The target, a bacterial transcriptional activator domain-containing protein from Streptomyces, has the sequence: MRALDLAAASLAKADPDLPRSSWIAFYGPAELFALTAIVRDRLGDAADAEAASFQALAVLPETFRRNRALTTARLSLAQLHQGDVELATVTTAKVFDEMRGAPLPGRMRLLLGEFHRDLITLAPGSAIAMDWADRYRTEWSRP

The starting design is a 66-residue minibinder: LERIRREHRRRGGTDEYFDDVLPLLIEAFLDVWPDKNADSGDEPPSVEEIEQNPFFQEVLAALLNA

This is the structural model for those sequences.
Amino acid sequence: MRALDLAAASLAKADPDLPRSSWIAFYGPAELFALTAIVRDRLGDAADAEAASFQALAVLPETFRRNRALTTARLSLAQLHQGDVELATVTTAKVFDEMRGAPLPGRMRLLLGEFHRDLITLAPGSAIAMDWADRYRTEWSRP
Amino acid sequence: LERIRREHRRRGGTDEYFDDVLPLLIEAFLDVWPDKNADSGDEPPSVEEIEQNPFFQEVLAALLNA
Repeated sequence: MRALDLAAASLAKADPDLPRSSWIAFYGPAELFALTAIVRDRLGDAADAEAASFQALAVLPETFRRNRALTTARLSLAQLHQGDVELATVTTAKVFDEMRGAPLPGRMRLLLGEFHRDLITLAPGSAIAMDWADRYRTEWSRP
Repeated sequence: LERIRREHRRRGGTDEYFDDVLPLLIEAFLDVWPDKNADSGDEPPSVEEIEQNPFFQEVLAALLNA
């Protein structure tokens, strides 16, 4: 087990009755898994990033649609960075469903833009990349 | 934070890697904050508050040692 996974598990078991700074109280297990996923993917450990994204989704309530959509988008980016282009585009389809009709938060726009750039880098000219770009443009084009 | 950098060096790490990881983790902390508190209106922590926080430092150390 990697040291970061052990640290995350230890923090998830932390006694909530212990005093903490007020702002850190907003960081629970889902946030720690999300932090892990973000950093691991940026460091090139996409498989570990994917695992952390699944762990985050496992602890996020279903009613937290925005947080789940952001986590799902990070999952898709980790899958893309592992070369799983088809799976990654299926995963981002879930993001479109979760955000259905809602305005794109700035963080989501940046993340999907990164996905788009990496998708065309990994699969230039592919039908998968073109279909994804068309759907992204259709769902969240700006006037 | 300098303690964690010295530990990283002692383990054979470079300042370059430390300088890559540190801002990524700070950005991740800020990125995650609004998701949990979109409806609360609470202000996010400053970069200084993040860097001084014991949980942040534990996560940073764990990332550097992996």

The site is mostly helical. It includes an aromatic patch (target W23, F26 and Y27), a largely nonpolar stretch (target L32, L35, T36, I38, V39 and L43) and several arginines (target R40, R42, R74 and R107). The binder meets it mainly through helices 2 and 4. All structures and binding outcomes here come from computation, and none is measured. Each trial is compared with the incumbent, the best design up to that point, and every substitution is in the binder.

In trial 1, D31E is predicted to be advantageous and is carried forward. The aspartate in helix 2 forms a salt bridge with target R74 and lies against R107. Glutamate keeps both contacts and also pairs with target R42, plausibly through its extra reach. The pose shifts too: binder F55 and L63 gain contacts while A28 and F29 lose some, so the new bridge may be only part of the explanation.

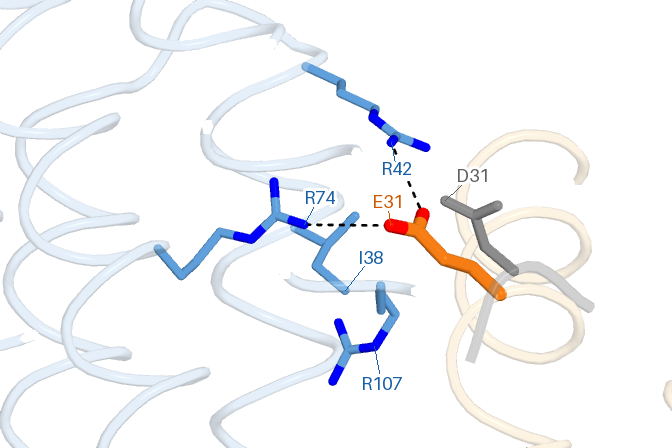
D31E is shown with target I38, R42, R74 and R107, with the old side chain gray, the new one orange and target residues blue. Throughout, dashed lines are the polar contacts of just the one model drawn; the text counts only contacts that most of the models share.

Trial 2, E49A, is predicted to be tolerated, leaving the incumbent unchanged. Neither side chain at this helix 3 position holds a steady contact with the target, which may be why the charge is dispensable.

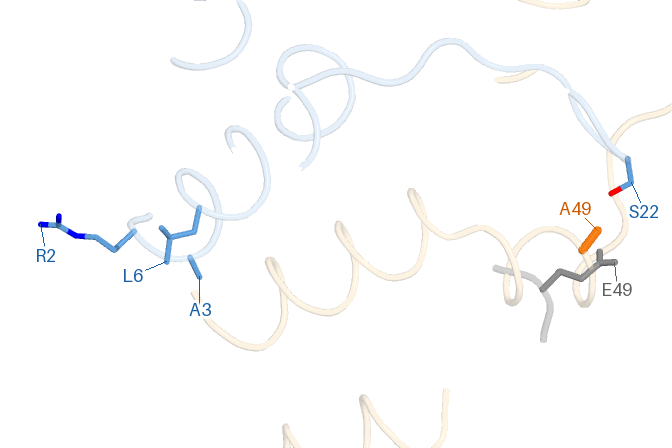
E49A is shown with target R2, A3, L6 and S22.

A62Y, in trial 3, is predicted to be advantageous and joins the incumbent. Alanine in helix 4 has no lasting partner, whereas tyrosine rests against target L32 and T36. The ring probably covers surface that a methyl group cannot reach.

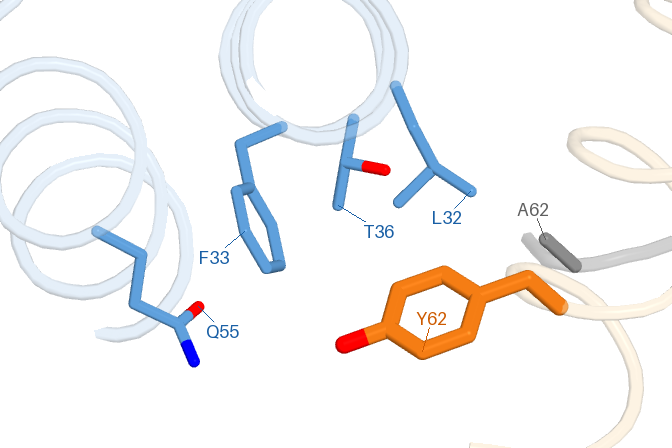
A62Y is shown with target L32, F33, T36 and Q55.

Trial 4 combines L24A+N53D, which is predicted to be neutral and is not kept. In helix 2, alanine retains target V39 but gives up leucine's contacts with R42 and L43, while loop residue 53 touches target W23 in either form. Binder Y17 also loses target L43. A new salt bridge between binder E27 and target R42 may offset the lost packing.

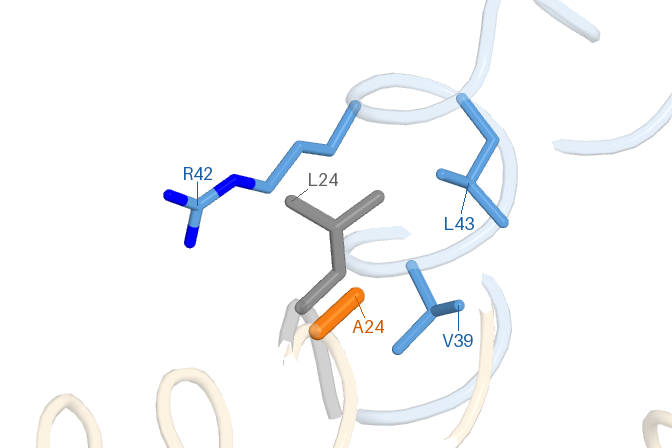
L24A is shown with target V39, R42 and L43.

In trial 5, A28V+F55L is predicted to be damaging and is dropped. Valine adds target V39 to alanine's contact with I38. In helix 4, phenylalanine lies against target Y27, E31 and L32, of which leucine keeps only Y27. The bridge from binder E31 to target R74 also disappears. This trial alone cannot apportion the loss between the substitutions.

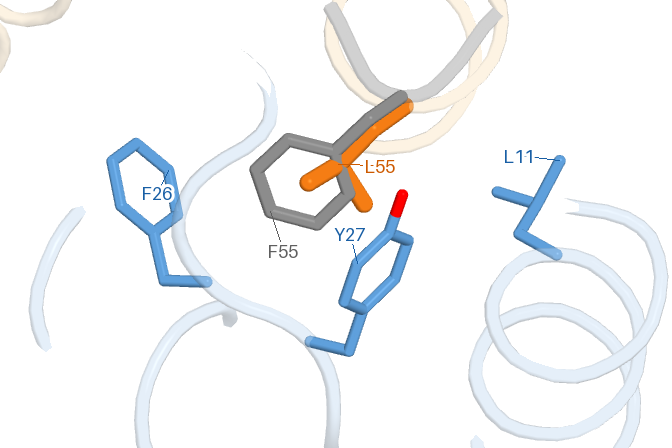
F55L is shown with target L11, F26 and Y27.

Trial 6, F55I, is predicted to be damaging, so the incumbent stands. Isoleucine touches target L11 and I24 instead of Y27, E31 and L32, suggesting that a shorter, branched side chain cannot fill the place of the flat ring.

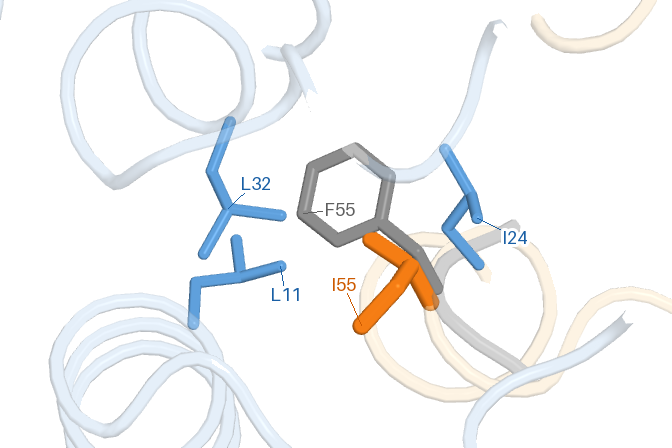
F55I is shown with target L11, I24 and L32.

L63Y, in trial 7, is predicted to be severely damaging and is rejected. This helix 4 leucine nestles against target T36, V39 and R40, and its backbone hydrogen-bonds to R40. The variant cannot be placed reliably on the target. Tyrosine may be too bulky here, although there are no dependable new contacts to confirm that.

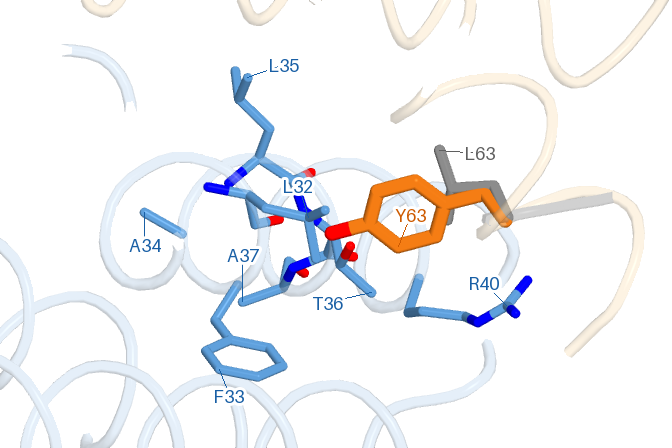
L63Y is overlaid on the incumbent's pose, with target L32, L35, T36 and R40 among the residues drawn.

In trial 8, D42G is predicted to be tolerated but is not adopted. This loop position has no persistent target contact before or after, consistent with a side chain that contributes little.

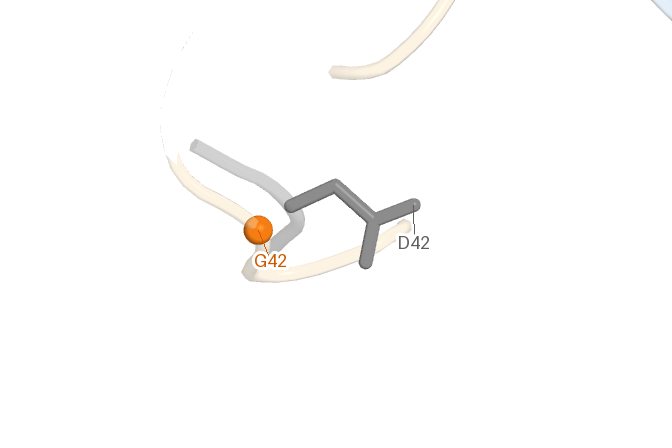
D42G is shown with no target residue near enough to draw.

Trial 9, F29W, is predicted to make little difference, and phenylalanine stays. Both rings reach from helix 2 to target Y27 and L35. Binder F55 picks up target G28, but the larger indole itself finds no new partner.

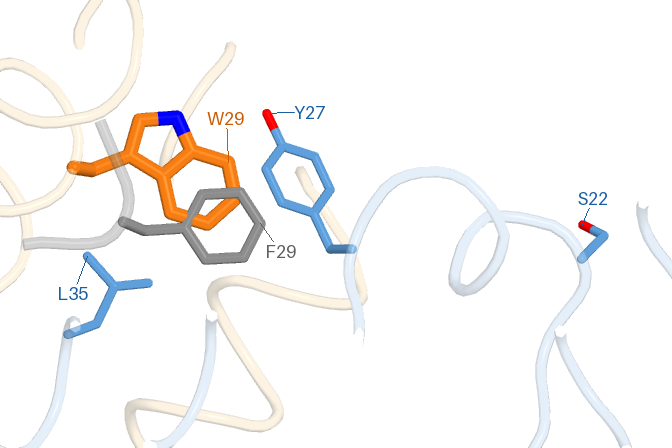
F29W is shown with target S22, Y27 and L35.

For V32L in trial 10, the prediction is neutral and the incumbent holds. Either aliphatic side chain in helix 2 meets target L35. Contacts gained elsewhere, from binder L25 to target L35 and from binder E27 to target R42, bring no evident benefit.

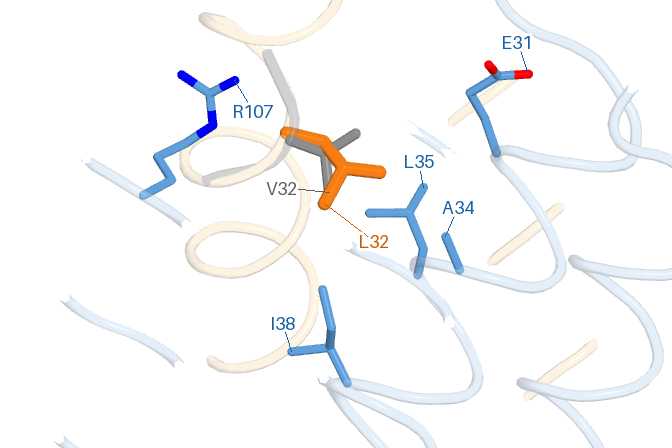
V32L is shown with target E31, A34, L35, I38 and R107.

Y62R, in trial 11, is predicted to be tolerated, with tyrosine retained. Arginine keeps target L32 and trades T36 for A3, while binder K36 gains a hydrogen bond to the backbone of target F26. Position 62 may therefore need enough length to reach target L32 more than it needs a ring.

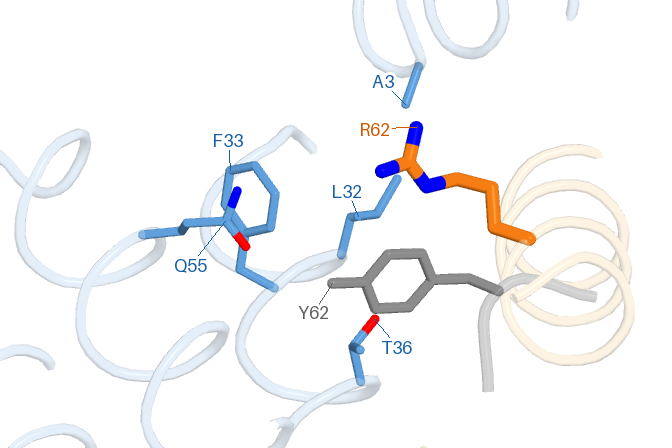
Y62R is shown with target A3, L32, F33, T36 and Q55.

In trial 12, N37D is predicted to be neutral and is set aside. The helix 2 asparagine only grazes target S21, and aspartate has no steady partner, so there seems to be little to lose.

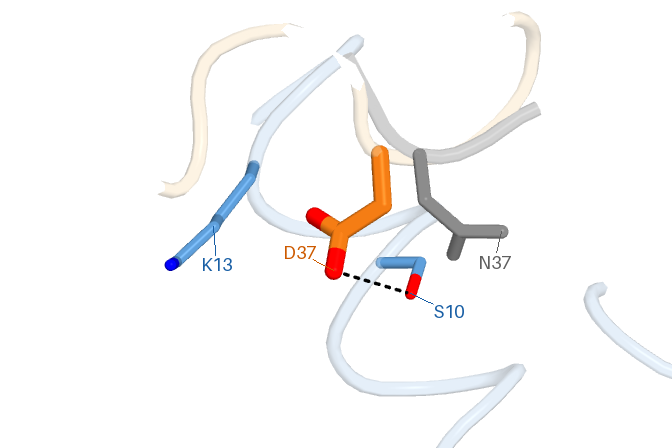
N37D is shown with target S10 and K13.

Trial 13, D20M, is predicted to be tolerated without displacing the incumbent. Aspartate in helix 2 scarcely reaches target L43, whereas methionine settles against it. That nonpolar contact is apparently too little to matter by itself.

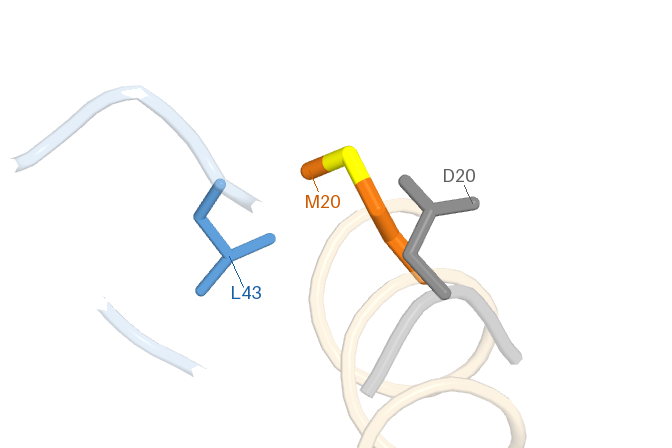
D20M is shown with target L43.

D20R+A66N, in trial 14, is predicted to be advantageous, and both substitutions are kept. Arginine lies against target L43, which aspartate only brushes. Terminal residue 66 stays in marginal contact with target R40, and binder E58 gains target L32. Since methionine also reaches target L43 without benefit, the contacts do not clearly explain the gain, and neither substitution can be credited alone.

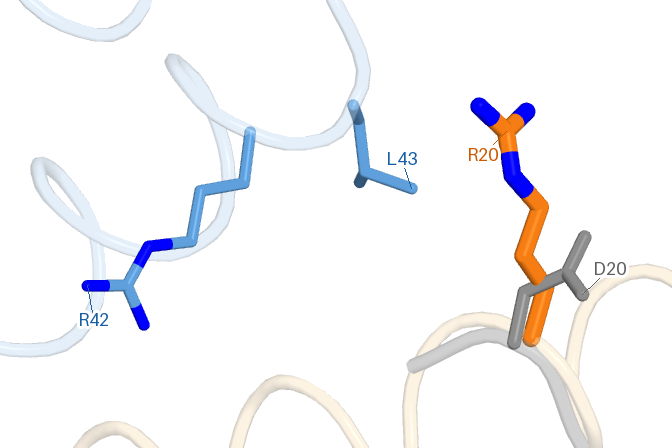
D20R is shown with target R42 and L43.

In trial 15, P34E is predicted to be advantageous and enters the incumbent. Proline makes no steady contact, but glutamate forms a salt bridge with target R107, against which binder E31 now also rests. Charge pairing is a likely cause, and replacing a proline may also favor helix 2.

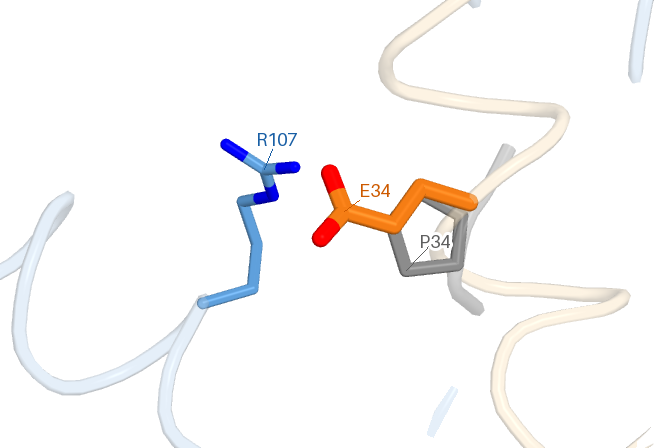
P34E is shown with target R107.

Trial 16 tests F55L alone, which is predicted to be damaging and is discarded. Phenylalanine spans target Y27, G28, E31 and L32, while leucine reaches only L11 and Y27. The loss here needs no change at binder position 28 and, together with F55I, points to a preference for the aromatic ring.

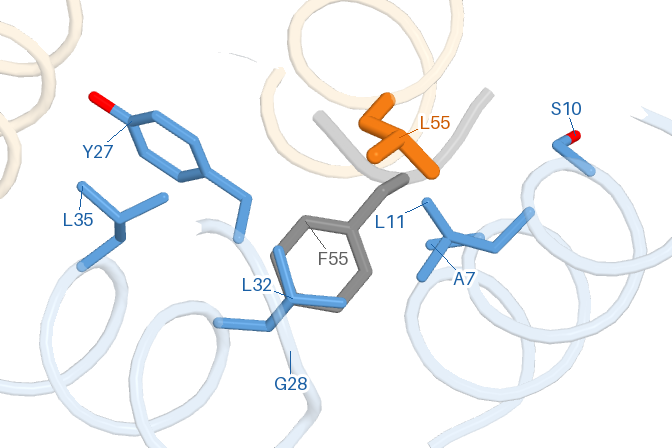
F55L is shown with target A7, S10, L11, Y27, G28, L32 and L35.

L25I, in trial 17, is predicted to be damaging, so leucine remains. Both isomers touch target V39 from helix 2, but binder Y17 loses target L43 and binder Y62 loses target T36. Branching nearer the backbone may disturb how helices 2 and 4 sit on the site.

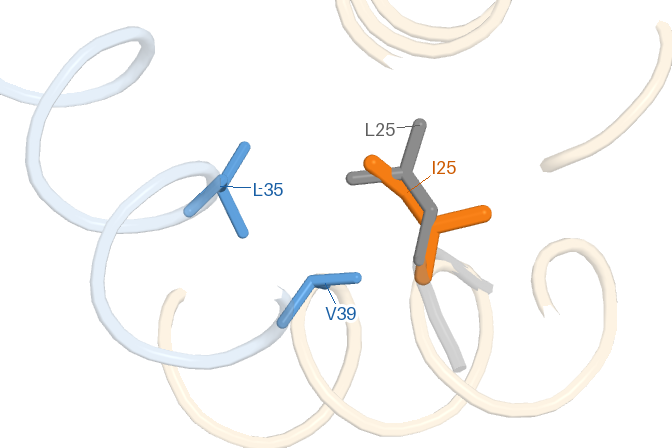
L25I is shown with target L35 and V39.

The best design overall carries D20R+D31E+P34E+A62Y+A66N and is predicted to be far better than the start, with a confidently modelled interface: LERIRREHRRRGGTDEYFDRVLPLLIEAFLEVWEDKNADSGDEPPSVEEIEQNPFFQEVLAYLLNN

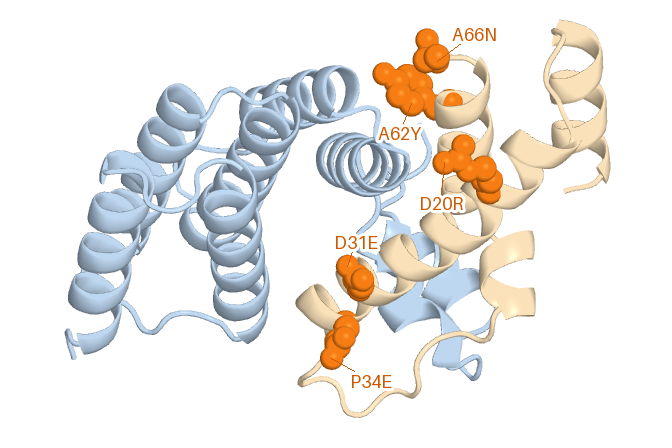
The whole final complex is shown with the target pale blue, the binder pale orange and the side chains that differ from the start as orange spheres.

For this target, the predictions favor a nonpolar core bordered by acidic side chains. Glutamate at binder position 31 pairs with target R42, R74 and R107 in the final model, and glutamate at 34 also engages R107. In the core, the preferred binder residues are leucine at 25 against target V39, phenylalanine at 55 across target Y27, G28, E31 and L32, and leucine at 63 against target T36, V39 and R40. Binder position 62 does well with a long side chain, tyrosine or arginine, that reaches target L32. Binder F29 and W33 cover the aromatic patch, although W33 is untested, and binder R20 and N66 are supported only as a pair.

The predictions offer little reward for enlarging binder positions 29 or 32, or for the changes tried at 37, 42 and 49. They argue against leucine or isoleucine at 55, isoleucine at 25 and, most strongly, tyrosine at 63.